# Shaping a minibinder interface for an Elizabethkingia IPExxxVDY family protein

The target, an IPExxxVDY family protein from Elizabethkingia, or possibly one domain of it: MAKVKKIRLDFDDDEPITVGLIRLTKPVPYHQFFFEINRNNEFQFRRTEDFITQHGLTQYEFLSMQGYDKGGKNCYQIIANKSFKKEENTPSNLFEGLQEIHYLLEDLQDVDFLIKTQDSYPDFSLILFPENIIFPIQEYQIQPEELIYQYIQEYE

The starting design, an 88-residue minibinder: MSKKEKEKELAKEVIEEAKKILESKKSKEEKVKEAIELAEKFKERAEKEGLSEEILYILKLAKKNLQESPDKYEKILEILINSFRLVL

Co-folded model of the target and the binder:
């Protein structure tokens, strides 16, 4: 029986959420990556509240950037696939804390960022990425049964 | 003060000073001059404090872009602000 937030949570026919998968061609620090994107476009990505997921009792935090293209009336959100590293400030407890990285797409750890928009049929080619810094953006559908689905759907 | 804390403090100051330049009533030439001086000032501070290569890279790139494209100083300052929000 699937009676929860009433309508949405128990429906098997929820539509997949289409995102773009961004893979970097080389290691590029986030500061440099977004500096270059923002230099190339008429709009700018800026950091918003971190994207947060919950795994048991542990929260994982992911960089989230948002850019609004007034010309195309598109709001783009770029979310890092790899979480910020959990740290312990006590060196003697090196094996204590959860110094772990988590991925939004666990099976696709080569992905550096996910990009989404409010449009059901996104056109990510409207964003001018620096030359030779990313592979072609791969469209990917997040299925309703994936854990990340609820986080993506609820985030902004 | 730890390196991370020094980087956050520098980032806050860069953001504040860049916004002041954008909001000031000075001429374009004066604002461009101040923006270049801001980038150089904080680059020197970041070097002195041994801050990350990423911070140094951003400040060097901002200065270079301000010198090469002074007509775009407003965009470059906004990019600088957004870049340093990543440090916070």
């Amino acid at each position: 029986m699937a009676k929860v937030k009433k309508i949405r949570l128990d429906f098997d026919d929820d539509e997949p959420i289409t995102v773009g998968l961004i893979r970097l061609t080389k290691p590029v620090p986030y500061h440099q990556f977004f500096f270059e994107i923002n230099r190339n476009n008429e709009f700018q990505f800026r950091r918003t509240e971190d994207f947060i997921t919950q795994h048991g009792l542990t929260q994982y935090e992911f960089l989230s950037m948002q850019g609004y293209d007034k010309g195309g009336k598109n709001c783009y959100q770029i979310i890092a696939n790899k979480s910020f590293k959990k740290e312990e400030n006590t060196p003697s407890n090196l094996f204590e804390g959860l110094q772990e990285i988590h991925y939004l797409l666990e099976d696709l750890q080569d992905v550096d960022f996910l990009i989404k928009t409010q449009d059901s049929y996104p056109d990510f080619s409207l964003i001018l990425f620096p030359e030779n810094i990313i592979f072609p953006i791969q469209e990917y559908q997040i299925q309703p049964e994936e854990l990340i689905y609820q986080y993506i759907q609820e985030y902004e | 003060m730890s390196k991370k804390e020094k980087e956050k403090e520098l980032a806050k100051e860069v953001i504040e000073e860049a916004k002041k330049i954008l909001e000031s009533k000075k001429s374009k030439e004066e604002k461009v001059k101040e923006a270049i001086e801001l980038a150089e000032k904080f680059k020197e501070r970041a070097e002195k404090e041994g801050l990350s290569e990423e911070i140094l890279y951003i400040l060097k790139l901002a200065k270079k872009n301000l010198q090469e494209s002074p007509d775009k100083y407003e965009k470059i300052l906004e990019i600088l602000i957004n870049s340093f929000r990543l440090v916070l």

The site on the target centred on a helix bearing Tyr30, His31, Gln32, Phe34, Phe35, Glu36, Asn38 and Arg39. Around it lay the loop residues Pro29, Gln44, Phe45, Arg46, Arg47 and Leu63, and the strand residue Met65.

The binder met this surface with two helices. From helix 3, Glu54 rested on target Pro29, Tyr57 on Gln32, Ile58 on His31 and Phe35, and Leu61 on Phe35. Helix 4 contributed Lys75, Ile79, Asn82, Leu86 and Val87, and placed Arg85 near the like charge of target Arg46. All structures and effects on binding were computed rather than measured.

## Round 1: S83M

The mutation S83M was predicted to diminish binding, so the starting design remained the current lead. Binder Ser83, on helix 4, had only grazed target His31 and Phe35. The methionine variant could not be placed reliably, leaving its contacts unknown, but a long side chain may have found too little room beside these rings.

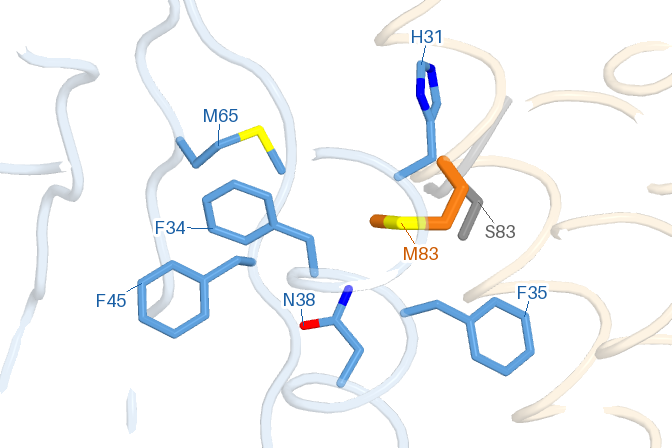
S83M near target His31 and Phe35, with the old side chain in gray, the new one in orange and target residues in blue. Each close-up shows one of several predicted models, with close polar atoms joined by dashes; some don't hold up in repeat predictions, and the text doesn't count them.

## Round 2: K75N

K75N sharply diminished predicted binding and was discarded. Binder Lys75 had lain against target Arg39 and hydrogen-bonded to the backbone of Arg39 and Asn41. No dependable pose emerged for the variant. Asparagine can also donate hydrogen bonds, but it was probably too short to preserve these, and nothing else had changed to compensate.

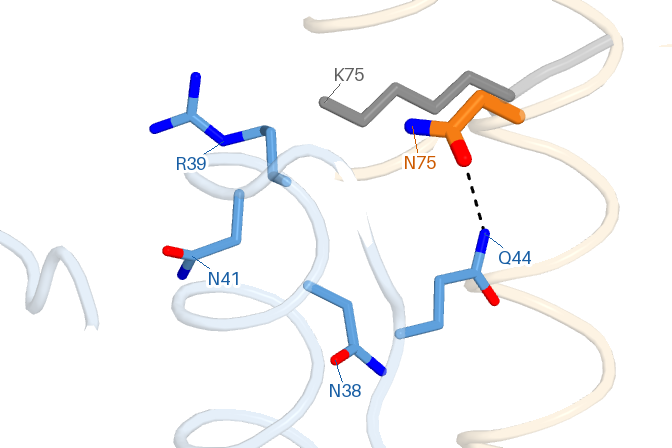
K75N beside target Arg39, Asn41 and Gln44.

## Round 3: K75F/L86R

Together, K75F/L86R were predicted to diminish binding greatly, and neither was kept. Binder Leu86 had nestled among target His31, Phe34, Arg47, Leu63 and Met65, a largely nonpolar setting that would probably accommodate a charge poorly. Phenylalanine at binder position 75 also lacked the lysine's hydrogen-bonding group. With two mutations and an uncertain pose, the loss could not be assigned to either.

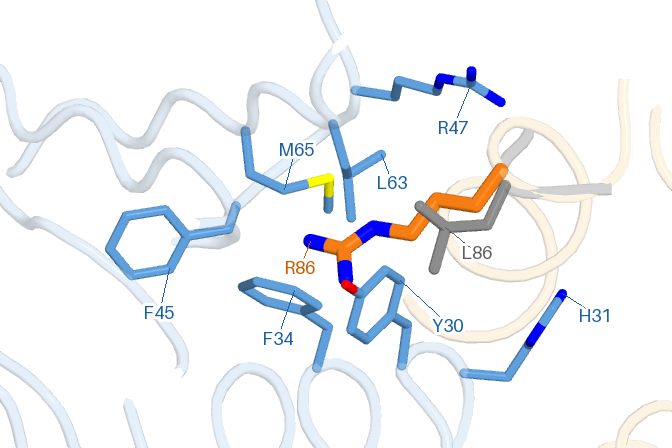
L86R, overlaid on the earlier design's pose, among target His31, Phe34, Arg47, Leu63 and Met65.

## Round 4: Y57W/K75L

Predicted binding diminished with Y57W/K75L, leaving the current lead in place. Tryptophan enlarged the binder ring that had touched target Gln32, while leucine removed the amine that could bond to the target backbone. Either might have been costly, but the modelled complex was too uncertain to tell.

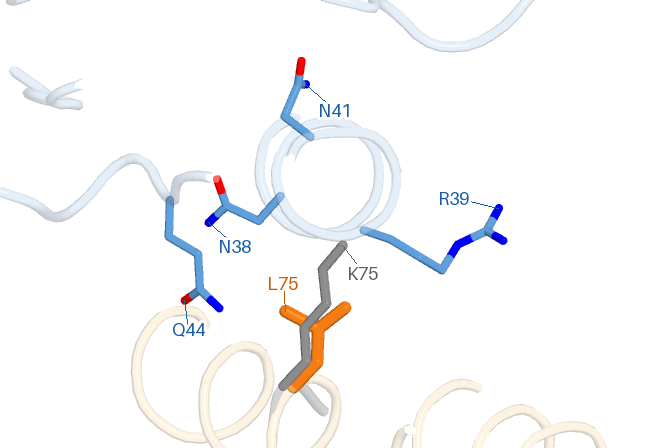
K75L near target Asn38, Arg39 and Asn41.

## Round 5: L61M/E78Q/I79L

The triple mutation L61M/E78Q/I79L left predicted binding essentially unchanged and was not adopted. Binder Met61 covered target Phe35 as leucine had, and Gln78 settled against target Gln44, which glutamate had only brushed. Binder Leu79 retained target Phe35 and Asn38 but lost Arg39, while the binder backbone at positions 75 and 79 gained hydrogen bonds to Gln44. These conservative exchanges appeared to rearrange contacts without net benefit.

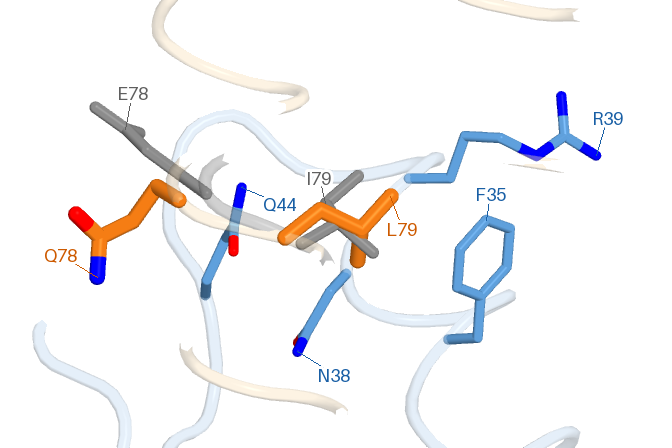
I79L and E78Q with target Phe35, Asn38, Arg39 and Gln44.

## Round 6: N65A/S69E

N65A/S69E was predicted to boost binding strongly, and this variant became the current lead. Binder Asn65, on helix 3, had scarcely reached target Phe35 and Arg39, and the loop residue Ser69 had made no lasting contact. Now Ala65 lay against Arg39, and Glu69 formed a salt bridge with it. Binder Glu68 also paired with that arginine, and Ala62 met target Phe35.

The acidic loop plausibly complemented the arginine's positive charge while the smaller alanine allowed a closer approach, although neither mutation was tested alone.

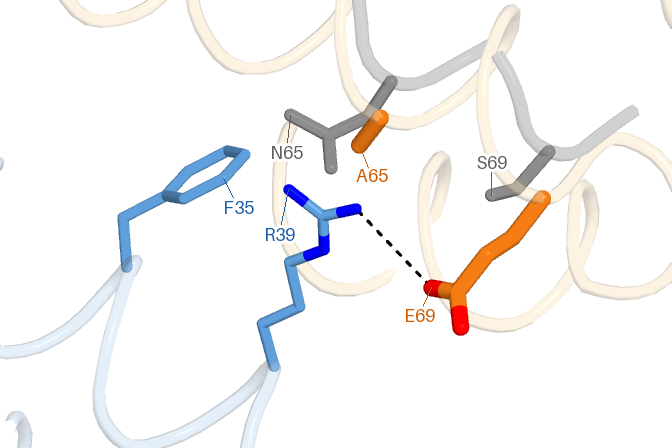
N65A and S69E beside target Phe35 and Arg39.

## Round 7: L61T

A large boost in predicted binding followed L61T, which was carried forward. Threonine touched target Phe35 just as leucine had, and the differences lay elsewhere. Binder Glu54 shifted from target Pro29 to His31, Tyr57 also reached His31, Leu86 traded target Arg47 for Phe34, and Ala65 left Arg39. The shorter side chain may have let helix 3 settle more favorably, though the contacts did not fully explain so large a gain.

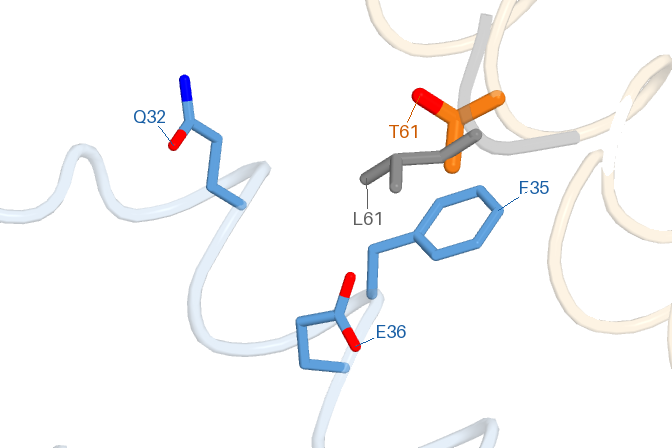
L61T near target Gln32, Phe35 and Glu36.

## Round 8: Y57L

Y57L was predicted to diminish binding markedly and was dropped. Binder Tyr57 had spanned target His31 and Gln32, whereas leucine reached only Gln32. On helix 4, the backbone hydrogen bonds from positions 75 and 79 to target Gln44 also disappeared. The tyrosine's particular size and flat shape may therefore have helped to seat both helices.

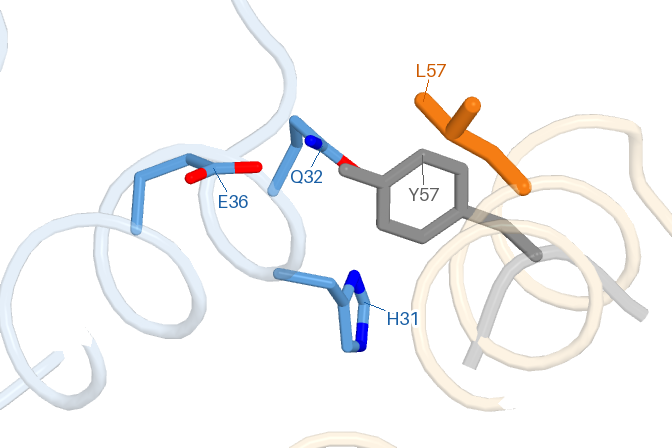
Y57L with target His31, Gln32 and Glu36.

## Round 9: K75P/E78Q/I79N

The combination K75P/E78Q/I79N boosted predicted binding and became the current lead. Binder Asn79 kept the isoleucine's contacts with target Phe35 and Asn38, gave up Arg39, and added hydrogen bonds to the Phe35 backbone and to Asn38. Binder Gln78 leaned on target Gln44. Pro75 lost the lysine's links to target Arg39 and Asn41 but retained a backbone hydrogen bond to Gln44. Meanwhile, binder Tyr57 moved from target His31 and Gln32 to Phe35.

The new polar contacts may have offset the loss of the lysine, so costly in round 2, but the gain could be credited only to the three mutations together.

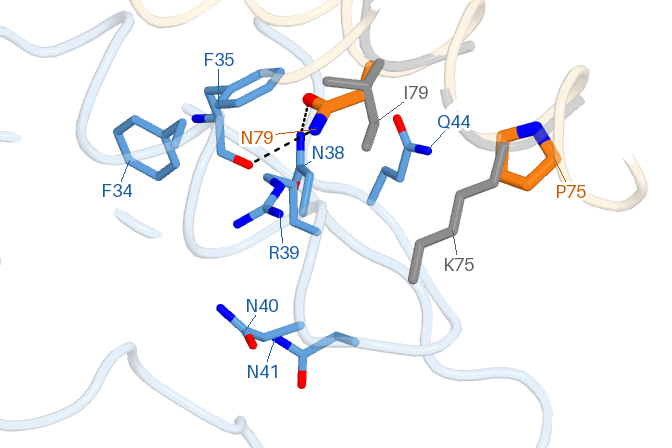
I79N and K75P among target Phe35, Asn38, Arg39, Asn41 and Gln44.

## Round 10: T61Q

With T61Q, predicted binding diminished steeply, so threonine stayed. Binder Thr61 had by now been touching both target Phe35 and Arg39. Glutamine kept Phe35 and hydrogen-bonded to Arg39, but binder Glu54, Tyr57 and Leu86 lost contact with target Gln32, Phe35 and Tyr30, respectively. Binder Arg85 also approached the like charge of target Arg46. The longer side chain apparently disturbed the wider fit more than its hydrogen bond could repay.

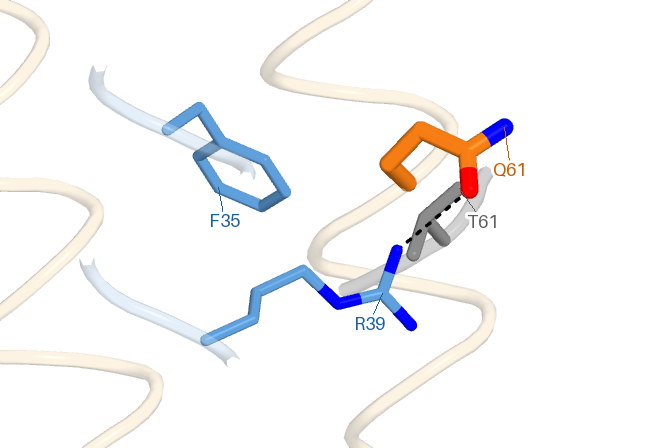
T61Q beside target Phe35 and Arg39.

## Round 11: N79F

N79F was predicted to diminish binding severely and was rejected. The variant had no trustworthy pose. Phenylalanine could not supply the side-chain hydrogen bonds that binder Asn79 had made to target Asn38 and the Phe35 backbone, and its ring was probably too bulky for a space that had accepted isoleucine and leucine.

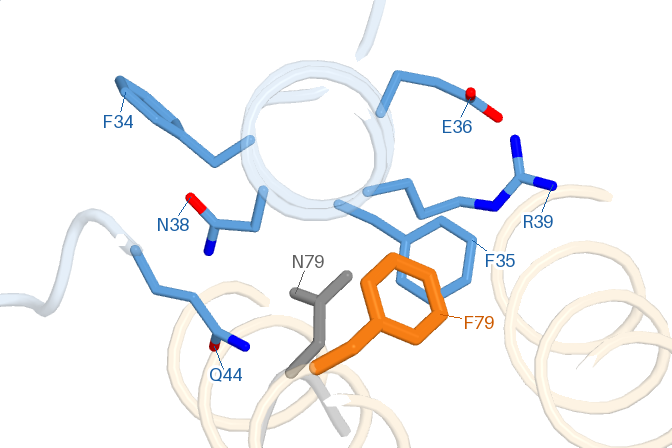
N79F, overlaid on the earlier design's pose, near target Phe35, Asn38, Arg39 and Gln44.

## Round 12: S83F/V87Y

The pair S83F/V87Y greatly diminished predicted binding, and the current lead stood. In that lead, binder Ser83 rested on target Phe35 and Val87 on His31. Aromatic side chains can stack on such rings when space permits, but here they may have held helix 4 away. No reliable pose was available to check this, and the two effects were not separated.

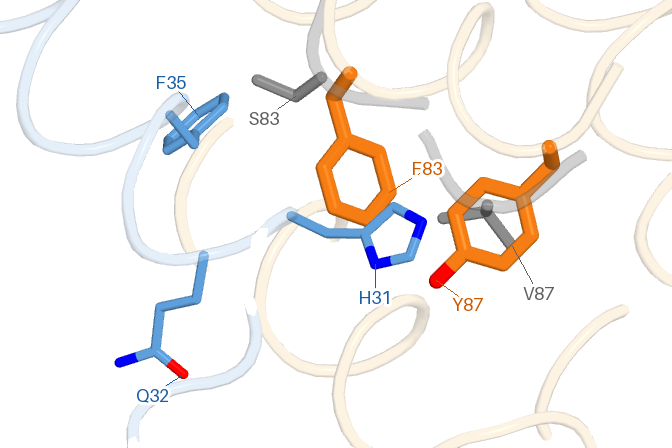
S83F and V87Y with target His31, Gln32 and Phe35.

## Round 13: E54Y

E54Y made little difference to predicted binding and was not retained. Binder Glu54 had contacted target Pro29, His31 and Gln32. Tyrosine kept Pro29 and Gln32, and binder Tyr57 regained Gln32. The position thus seemed tolerant, with no strict need for a negative charge.

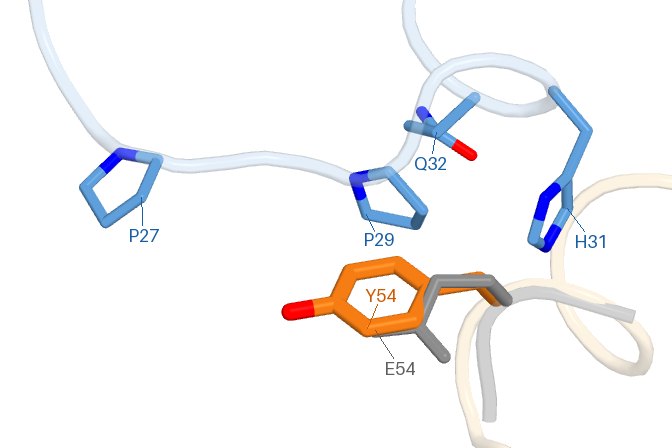
E54Y near target Pro29, His31 and Gln32.

## Round 14: I58G

Binding was predicted to diminish sharply with I58G, which was set aside. Binder Ile58 had covered target His31 and Phe35, and the glycine variant could not be positioned with confidence. Glycine offers no side chain for packing and tends to destabilize helices, and either property could have contributed.

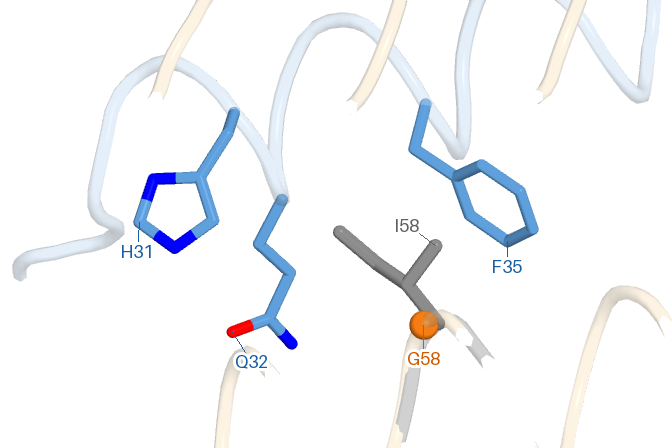
I58G, overlaid on the earlier design's pose, beside target His31, Gln32 and Phe35.

## Round 15: I58G/S83Y

I58G/S83Y was predicted to diminish binding substantially, so the current lead was kept. Binder Tyr83 reached both target His31 and Phe35, the rings that Ile58 had covered, while Gly58 only skimmed Phe35. Binder Glu54 lost target Pro29 and Gln32, and Tyr57 exchanged Glu36 for Gln32. Bulk supplied from helix 4 apparently could not replace the packing removed from helix 3.

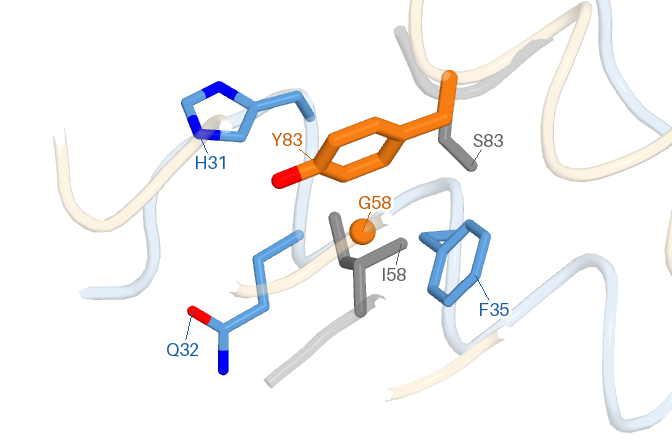
S83Y and I58G around target His31, Gln32 and Phe35.

## Round 16: N79S/R85W/L86R

Predicted binding was much diminished by N79S/R85W/L86R, and none of these mutations was carried forward. The pose was uncertain, and the causes could not be separated. Serine was probably too short to reproduce the hydrogen bonds of binder Asn79, and arginine introduced a charge where Leu86 had met target Tyr30, Phe34, Leu63 and Met65. Binder Arg85 had made only glancing contact with target Arg47, giving little clue to the tryptophan's effect.

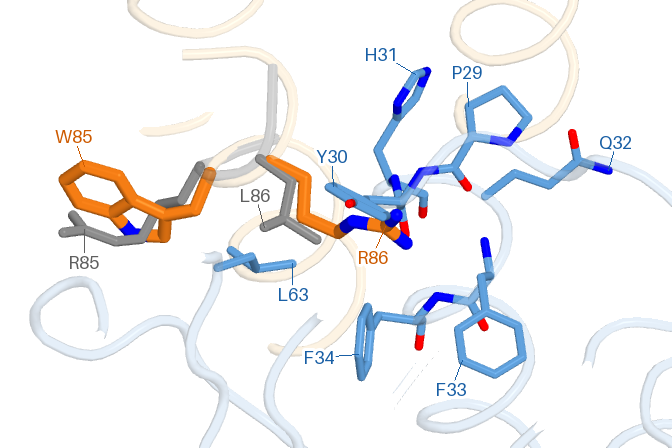
L86R and R85W, overlaid on the earlier design's pose, near target Tyr30, His31, Phe34 and Leu63.

## Round 17: I55V

After I55V, predicted binding was about the same, and isoleucine was retained. Both side chains at this helix 3 position lay at the fringe of target His31, so removing a methyl group probably altered little at the interface.

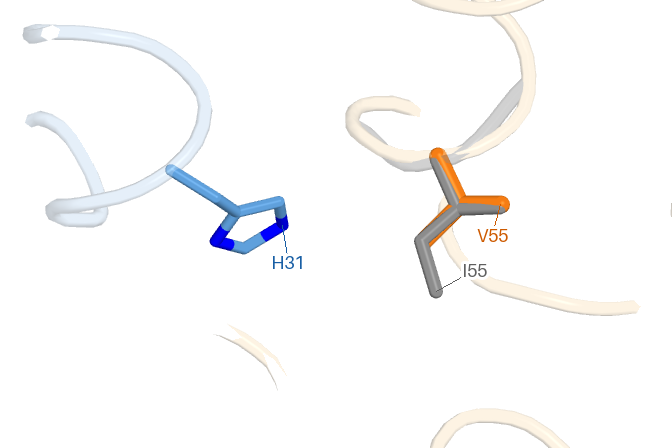
I55V beside target His31.

## The resulting design

The best design overall was the lead from round 9: MSKKEKEKELAKEVIEEAKKILESKKSKEEKVKEAIELAEKFKERAEKEGLSEEILYILKTAKKALQEEPDKYEPILQNLINSFRLVL

It carried L61T/N65A/S69E/K75P/E78Q/I79N, had a confidently modelled interface, and was predicted to bind far better than the starting design.

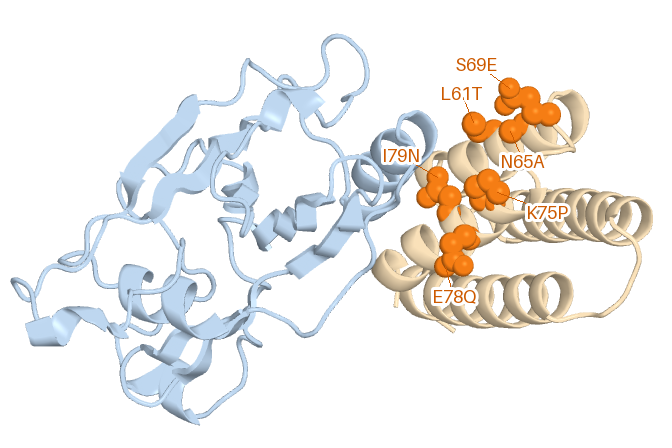
The whole final complex, with the target in pale blue, the binder in pale orange and side chains that differ from the start as orange spheres.

## What this target wants from a binder

The predictions favored close packing around target His31 and Phe35. On binder helix 3, this meant tyrosine at 57, which finally touched target Phe35 and hydrogen-bonded to Glu36, a hydrophobic isoleucine at 58, and a compact threonine at 61. On helix 4, it meant a small residue at 83 and leucine at 86 against target Tyr30, Phe34, Leu63 and Met65, with Val87 retained beside His31.

Polar partners were favored around that core. Binder Ala65 with Glu69 helped as a pair, bringing salt bridges to target Arg39 when introduced. Pro75, Gln78 and Asn79 helped as a set, engaging target Asn38, Gln44 and the Phe35 backbone, while binder Asn82 also hydrogen-bonded to Gln44. Binder positions 54 and 55 tolerated the substitutions tried.

The predictions argued against leucine at binder position 57, glycine at 58, glutamine at 61, phenylalanine at 79, large residues at 83, and removing Lys75 without compensating contacts. Arginine at 86 also looked unfavorable, although it was tried only alongside other mutations.